The target is a DUF3126 family protein from Parvularcula, possibly a single domain of it.

Target sequence: MSPTELDKLSRFLKARFRSETVTLKAVPGQGAAGVYDESEFLGLLTRDEDEGEISFDFVMRLPAEQDKISAWEISRLQQILAEVFRTEELRVEHRPNKDDSAEVYIGEEFIGVLFLDTEEDETIVSFNMGILDIDLDDAEGSA

Starting nanobody (numbered sequentially along the chain, like the target): QVQLVESGGGLVQPGRSLRLSCAASGYKLFISITAWYRQAPGKQRELVASIFSKDIINYADSVKGRFTISRDNGKNTVYLQMNSLKPEDTAVYYCNVVVGDYWGQGTQVTVSS

Predicted structure:
């Protein structure tokens, strides 16, 4: 990631998390940055380029408390994410006919997906939020 | 608090294999990035490998194809499988959780005939 991309992403994520203490730090492995709030690691930001179109993926990993995204797990994850995003407008909603994933909204805006990810001997909740290059231009105001 | 304990180092002949382990307590490794670094006498510490998830893994060019990083989340342990060892791999190997800059004590790997 370039310094310009990191600066744009920083502004976007500060706005998204409603926190001026959000910072980005380049991590080992080209094209990735750690997202922090003060000293707490929130997740990994990766860059993707597909046919000249640039996008970014924010990935946050959480302990799973159940083997499915039940109503109980949705309530728990909604409380966690509402605190992370500092808004009571955050909602976690079931996907039809799915018990291993859910959609995340702030108000009417879809922001990402929660899904169960199994790595060897443990189930993990992954929160994935896509960020398009055009979304960075809107948040920046000017370059 | 957060503790990292490396093990599995030793003296081996060139071409042989070793598996390093980094057991963690006080922090779930899968939440963040865990890395292996090494430092040979008189050299700067260098990144060897890092893991965030099964799909996001990075290696130094000098170890690609020979070393494999992996994680057992149930045991909260990260591994470094080191195959085809060379004298140039001789170093103290350190486990690092990038967030909060936590380090283990290091484990010595010596590759010599």
């Amino acid at each position: 990631m370039s310094p310009t991309e990191l600066d744009k992403l920083s502004r976007f994520l500060k706005a998204r998390f409603r926190s001026e203490t959000v910072t980005l730090k380049a991590v080992p492995g080209q094209g990735a940055a750690g997202v922090y709030d003060e000293s707490e690691f929130l997740g990994l930001l990766t860059r993707d380029e597909d046919e000249g179109e640039i996008s970014f993926d924010f990935v946050m990993r959480l302990p799973a408390e159940q083997d499915k995204i039940s109503a109980w797990e949705i309530s728990r994850l909604q409380q966690i994410l509402a605190e992370v995003f500092r808004t009571e407008e955050l909602r976690v909603e079931h996907r039809p006919n799915k018990d291993d994933s859910a959609e995340v909204y702030i108000g009417e805006e879809f922001i990402g997906v929660l899904f169960l990810d199994t790595e060897e001997d443990e189930t993990i909740v992954s929160f994935n939020m896509g960020i398009l290059d055009i979304d960075l231009d809107d948040a920046e105001g000017s370059a | 608090q957060v503790q990292l304990v490396e093990s599995g180092g030793g003296l081996v002949q060139p071409g042989r294999s070793l598996r390093l382990s980094c057991a963690a307590s006080g922090y779930k490794l899968f939440i963040s990035i865990t890395a292996w670094y090494r430092q040979a006498p008189g050299k700067q510490r260098e990144l060897v490998a890092s893991i965030f998830s099964k799909d996001i893994i990075n290696y130094a060019d000098s170890v690609k194809g020979r070393f494999t990083i992996s994680r057992d989340n149930g045991k909260n342990t990260v591994y470094l499988q080191m195959n085809s060892l060379k004298p140039e791999d001789t170093a103290v190997y350190y486990c690092n959780v990038v967030v909060g800059d936590y380090w283990g004590q290091g484990t010595q790997v010596t590759v010599s005939s």

All structures and binding changes here come from a model's predictions for each mutant, and none has been measured.

## I31Y

I31Y, in the binder's CDR1, is predicted to weaken binding sharply. The original Ile31 only grazes the target's Phe41 and Arg61, and with tyrosine there the model cannot place the binder reliably. So little contact is at stake that the likelier problem is fitting a bulky, rigid ring into this spot.

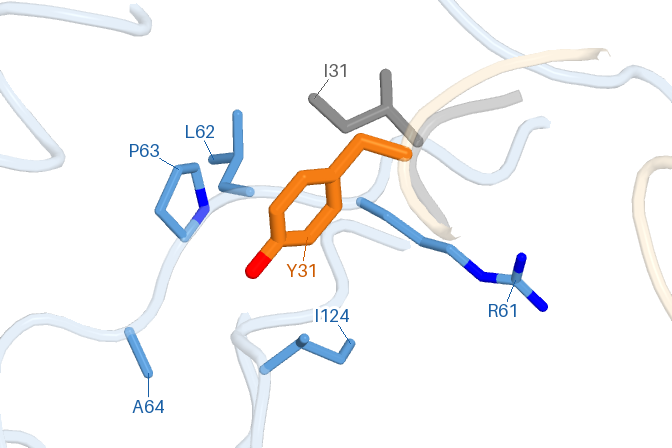
I31Y near target Arg61, Leu62 and Pro63, with the old side chain in gray, the new one in orange and target residues in blue. Throughout, dashed lines are the polar contacts of just the one model drawn; the text counts only contacts that most of the models share.

## I31Q

With I31Q, predicted binding is essentially unchanged. Gln31 brushes target Phe41 and Arg61, as isoleucine does, and also reaches lightly toward Leu62 and Pro63. The position apparently does not need a hydrophobic residue, and a flexible side chain may settle where a ring cannot. Ile31 stays.

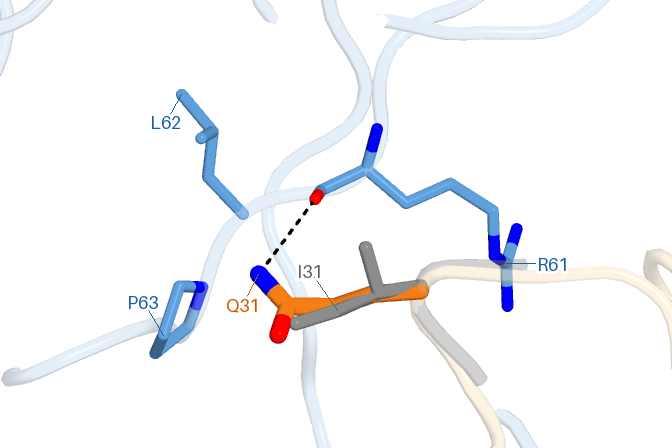
I31Q beside target Arg61, Leu62 and Pro63.

## V99Y

V99Y, in CDR3, is predicted to be tolerated, without a gain. Val99 rests against target Phe41, whereas Tyr99 lies against target Val27. Binder Ile33 loses its own contact with Val27, and binder Asn58 comes away from target Gly29. The ring seems to trade one set of contacts for another, and it is not kept.

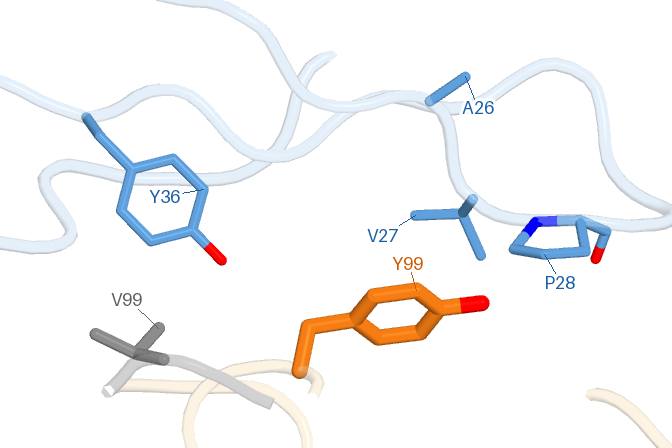
V99Y near target Val27, Pro28 and Tyr36, with the old binder laid onto the new pose.

## F30I/N58D

The CDR1 and CDR2 pair F30I/N58D gives a predicted loss. Beforehand, binder Phe30 packs against target Leu62, Pro63 and Ile124 and hydrogen-bonds through its backbone to Arg61, while binder Asn58 touches target Gly29. The mutant has no dependable pose. Isoleucine may cover the hydrophobic patch less well than a ring, but the added negative charge at 58 could also be responsible.

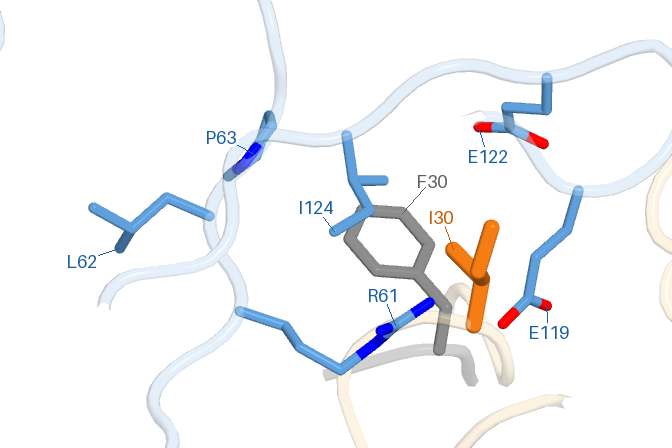
F30I among target Arg61, Leu62, Pro63 and Ile124.

## V99A

V99A is predicted to strengthen binding. Ala99 keeps the contact that valine makes with target Phe41, and the neighbouring binder residue, Val98, gains a backbone hydrogen bond to target Tyr36. Trimming the side chain plausibly lets the CDR3 backbone come closer to the target. This mutant becomes the best design so far.

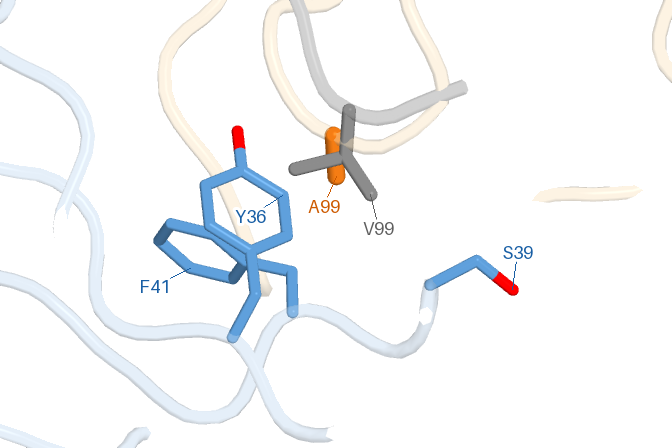
V99A beside target Tyr36, Ser39 and Phe41.

## F52Y/S53A

Predicted binding is reduced by F52Y/S53A, both in CDR2. Tyr52 keeps phenylalanine's packing against target Phe41, Leu44, Val59 and Arg61, and adds hydrogen bonds to the Val59 backbone and, through its own backbone, to Arg61. Ala53, like serine, hardly reaches target Arg61 and Glu119. Binder Gly74 gains a backbone hydrogen bond to target Glu122, while binder Ile56 leaves target Leu44.

The contacts do not readily explain the loss. Burying a hydroxyl may cost more than its hydrogen bond repays, but neither substitution is tested alone.

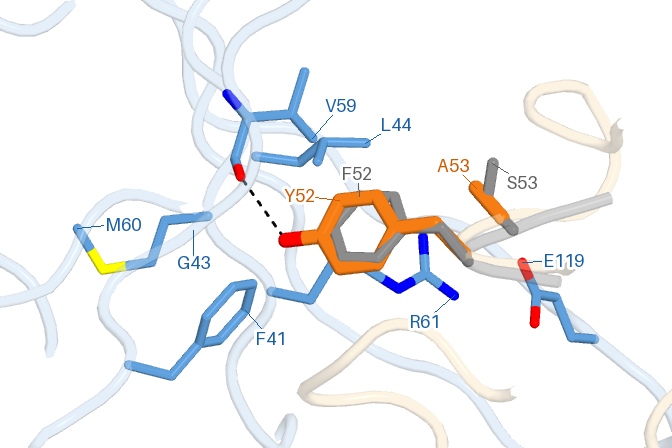
F52Y/S53A with target Phe41, Leu44, Val59, Arg61 and Glu119.

## F52L

F52L brings a large predicted loss. Leu52 still meets target Leu44 and Arg61 but no longer reaches Phe41 or Val59, and binder Ile56 also loses Leu44. A new hydrogen bond from binder Asn73 to the backbone of target Glu119 does not compensate. Hydrophobicity alone seems insufficient here, since spanning the patch appears to take a broad, flat ring.

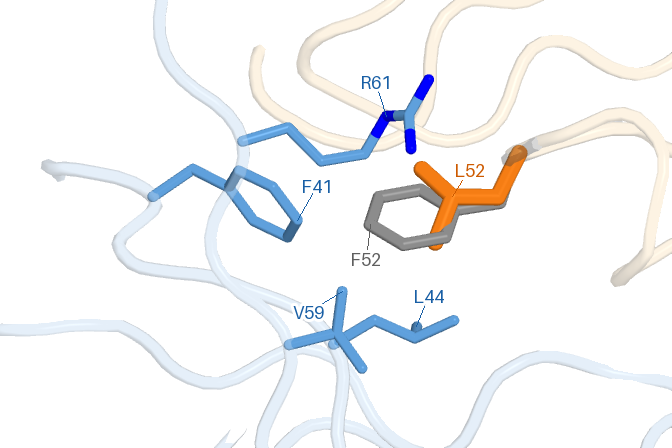
F52L against target Phe41, Leu44, Val59 and Arg61.

## S32V

S32V, in CDR1, is predicted to be damaging. Serine and valine both sit against target Phe41. Binder Ile33 now also touches Phe41, and binder Phe52 gains a backbone hydrogen bond to target Arg61. However, binder Phe30 stops packing against Arg61, and binder Asp55 approaches the like-charged target Asp117. The larger side chain may nudge the loops into a poorer fit.

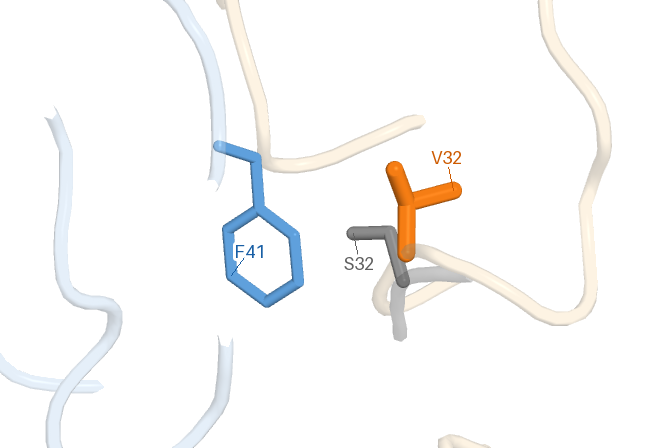
S32V next to target Phe41.

## N58L

N58L leaves predicted binding about where it is. In the best design so far, CDR2's Asn58 only skims target Gly29 and Gln30, while Leu58 packs against Gly29. A glycine in a loop offers little surface for leucine to bury, which may be why the closer contact adds nothing. Asn58 is retained.

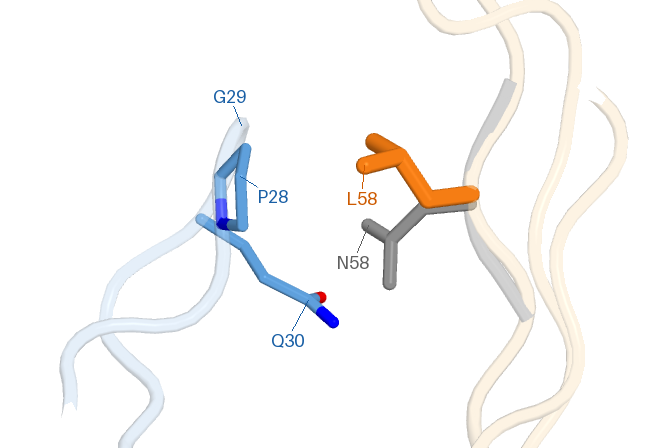
N58L near target Pro28, Gly29 and Gln30.

## F30V/S53H

F30V/S53H is predicted to weaken binding severely, and the model finds no convincing arrangement for the complex. The mutant gives up the Phe30 ring, which covers target Arg61, Leu62, Pro63 and Ile124. It also puts a ring at 53, where serine has only slight contact with target Arg61 and Glu119. Lost packing, crowding or both could account for the result.

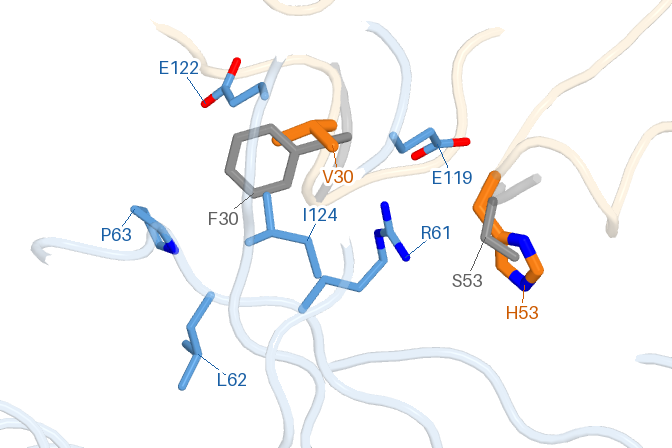
F30V/S53H with target Arg61, Leu62, Pro63, Glu119 and Ile124.

## Y27R/S53Y

For Y27R/S53Y, predicted binding is greatly reduced. Both original residues are marginal to the interface: Tyr27 in CDR1 grazes target Phe41, and Ser53 grazes target Arg61 and Glu119. The mutant's pose is too uncertain to show new contacts. Tyr27 may help shape its loop, or a ring at 53 may not fit, and this pair cannot distinguish the two.

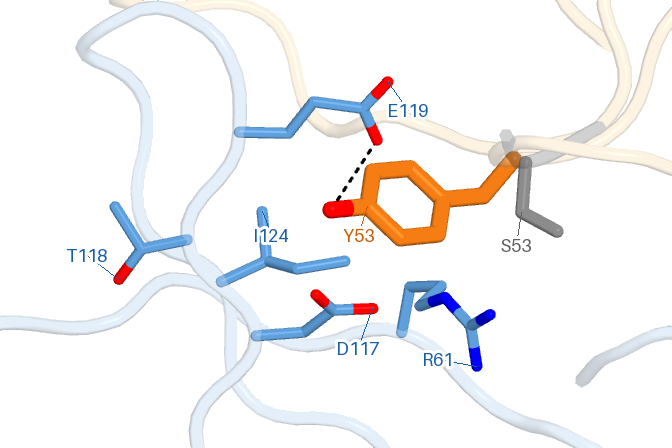
S53Y near target Arg61, Asp117 and Glu119.

## F30R

F30R is predicted to be very damaging. Arg30 keeps the backbone hydrogen bond to target Arg61 and the contact with Ile124, and forms a salt bridge with Glu122. It loses phenylalanine's packing against Arg61, Leu62 and Pro63. Elsewhere, binder Ile33 gains target Phe41 and binder Asp55 nears target Asp117. A surface salt bridge appears to be a poor exchange for a ring on this largely nonpolar patch.

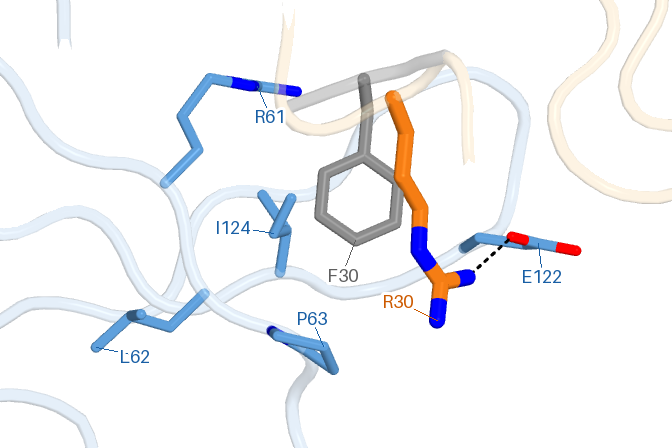
F30R among target Arg61, Leu62, Pro63, Glu122 and Ile124.

## S32E

A large predicted loss follows from S32E. Glu32 lies against target Phe41 as serine does, which puts a negative charge by a nonpolar ring. Binder Val98 loses its backbone hydrogen bond to target Tyr36, although binder Ala99 now packs there, and Asp55 again approaches target Asp117. Together with S32V, this suggests that position 32 needs a small residue and that charge adds to the cost.

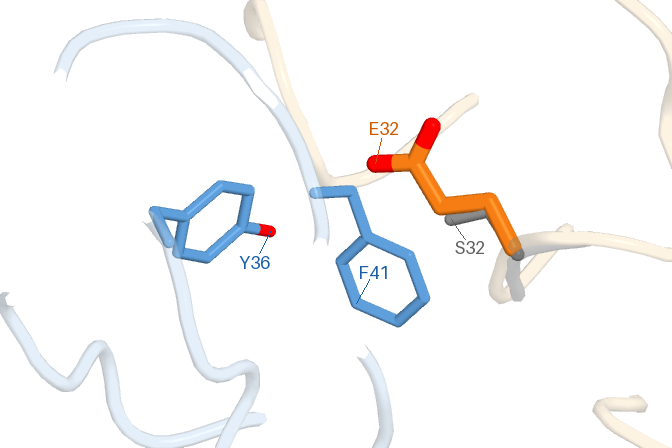
S32E near target Tyr36 and Phe41.

## F52D

F52D is predicted to weaken binding drastically, leaving no trustworthy pose. Phe52 lies across target Phe41, Leu44, Val59 and Arg61. Aspartate could in principle pair with the arginine, but it is short, charged and costly to strip of water. As with leucine, losing the ring probably leaves the hydrophobic patch poorly covered.

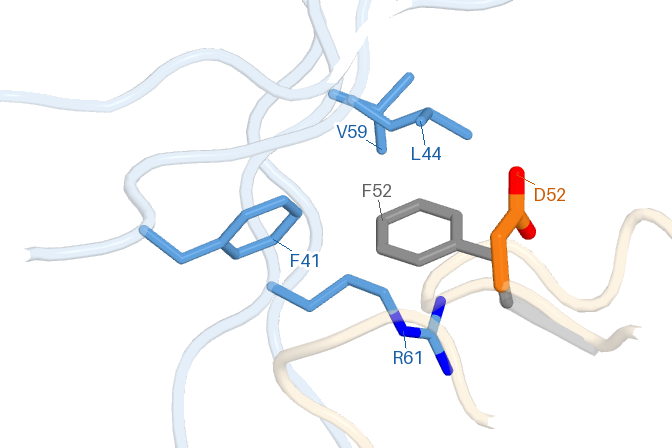
F52D with target Phe41, Leu44, Val59 and Arg61, the mutant laid onto the earlier design's pose.

## K54Y

K54Y, in CDR2, is predicted to be neutral. Lys54 forms a salt bridge with target Asp117 and packs against Glu119, and Tyr54 keeps only the packing. The salt bridge seems to contribute little, as is common for charge pairs exposed to water, or the ring may make up for it. Lys54 stays.

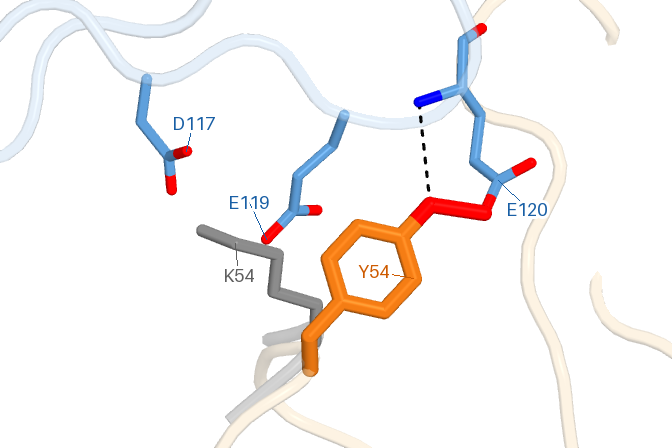
K54Y beside target Asp117, Glu119 and Glu120.

## S53N/I56L

Predicted binding is improved by S53N/I56L in CDR2. Asn53 lightly touches target Arg61 and Glu120, where serine touches Arg61 and Glu119. Leu56 only brushes target Leu44 and Thr46, whereas isoleucine packs against Leu44. Elsewhere, binder Ile31 gains target Phe41, Val98 gains target Val27, and Ala99 adds a backbone hydrogen bond to target Tyr36. Binder Phe52 loses Phe41, and Lys54 loses its salt bridge with Asp117.

Neither new side chain makes a close contact, so the benefit may come from a shift in how the binder sits. It cannot be assigned to either substitution, and both carry forward into the best design so far.

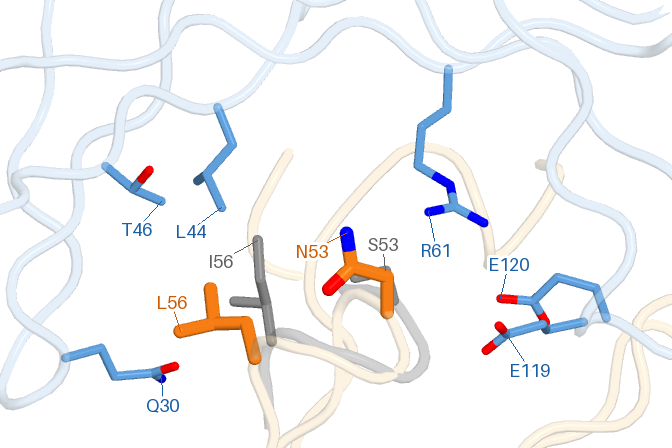
S53N/I56L with target Leu44, Thr46, Arg61, Glu119 and Glu120.

## L56Y

L56Y yields a predicted gain. Where leucine only skims target Leu44 and Thr46, Tyr56 packs against both, extends to Ala32 and hydrogen-bonds to the backbone of Pro28. Binder Leu47, Phe52 and Asn58 regain contact with target Pro28, Phe41 and Gly29, respectively. Binder Ile31 leaves Phe41, and the Ser50 hydrogen bond to target Gln30 and a Lys54 salt bridge to target Glu119 are lost.

Tyrosine seems to suit this site because its ring covers the strand surface while its hydroxyl reaches the adjacent loop. The substitution is kept.

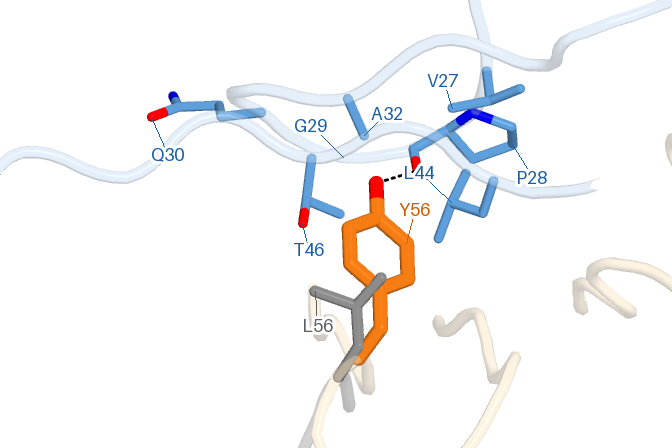
L56Y among target Pro28, Ala32, Leu44 and Thr46.

## What the target wants

The best design overall carries S53N/I56Y/V99A relative to the start. It is predicted to bind far more strongly, and its interface is modelled with confidence.

Final sequence: QVQLVESGGGLVQPGRSLRLSCAASGYKLFISITAWYRQAPGKQRELVASIFNKDYINYADSVKGRFTISRDNGKNTVYLQMNSLKPEDTAVYYCNVVAGDYWGQGTQVTVSS

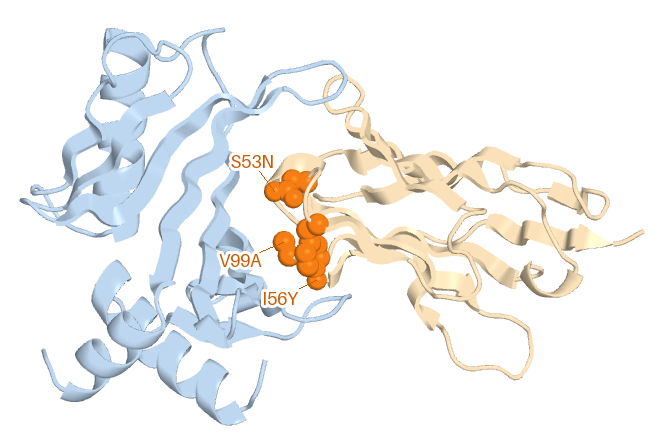
The final complex, with the target in pale blue, the binder in pale orange and the side chains that differ from the start as orange spheres.

The predictions favor an interface carried by aromatic side chains. Binder Phe52 spans target Phe41, Leu44, Val59 and Arg61, and binder Phe30 covers target Arg61, Leu62, Pro63 and Ile124. Every mutant that replaces either one fares worse, though some also carry a second substitution. At binder position 56, tyrosine is favored over leucine, combining packing on target Ala32, Leu44 and Thr46 with a hydrogen bond to the Pro28 backbone.

Next to target Phe41, the predictions favor small binder residues: serine at 32 and alanine at 99, with the CDR3 backbone hydrogen-bonding to target Tyr36. Binder positions 54 and 58 accept the replacements tried, and 31 accepts glutamine. Asparagine at 53 belongs to the best design, but its separate contribution is unknown.

The predictions argue against charge at binder positions 30, 32 and 52, a smaller side chain at 52, a larger one at 32 and a bulky ring at 31. Rings at 53 are suspect, though seen only in paired substitutions. Salt bridges to the target's acidic edge appear less valuable than keeping its hydrophobic patches covered.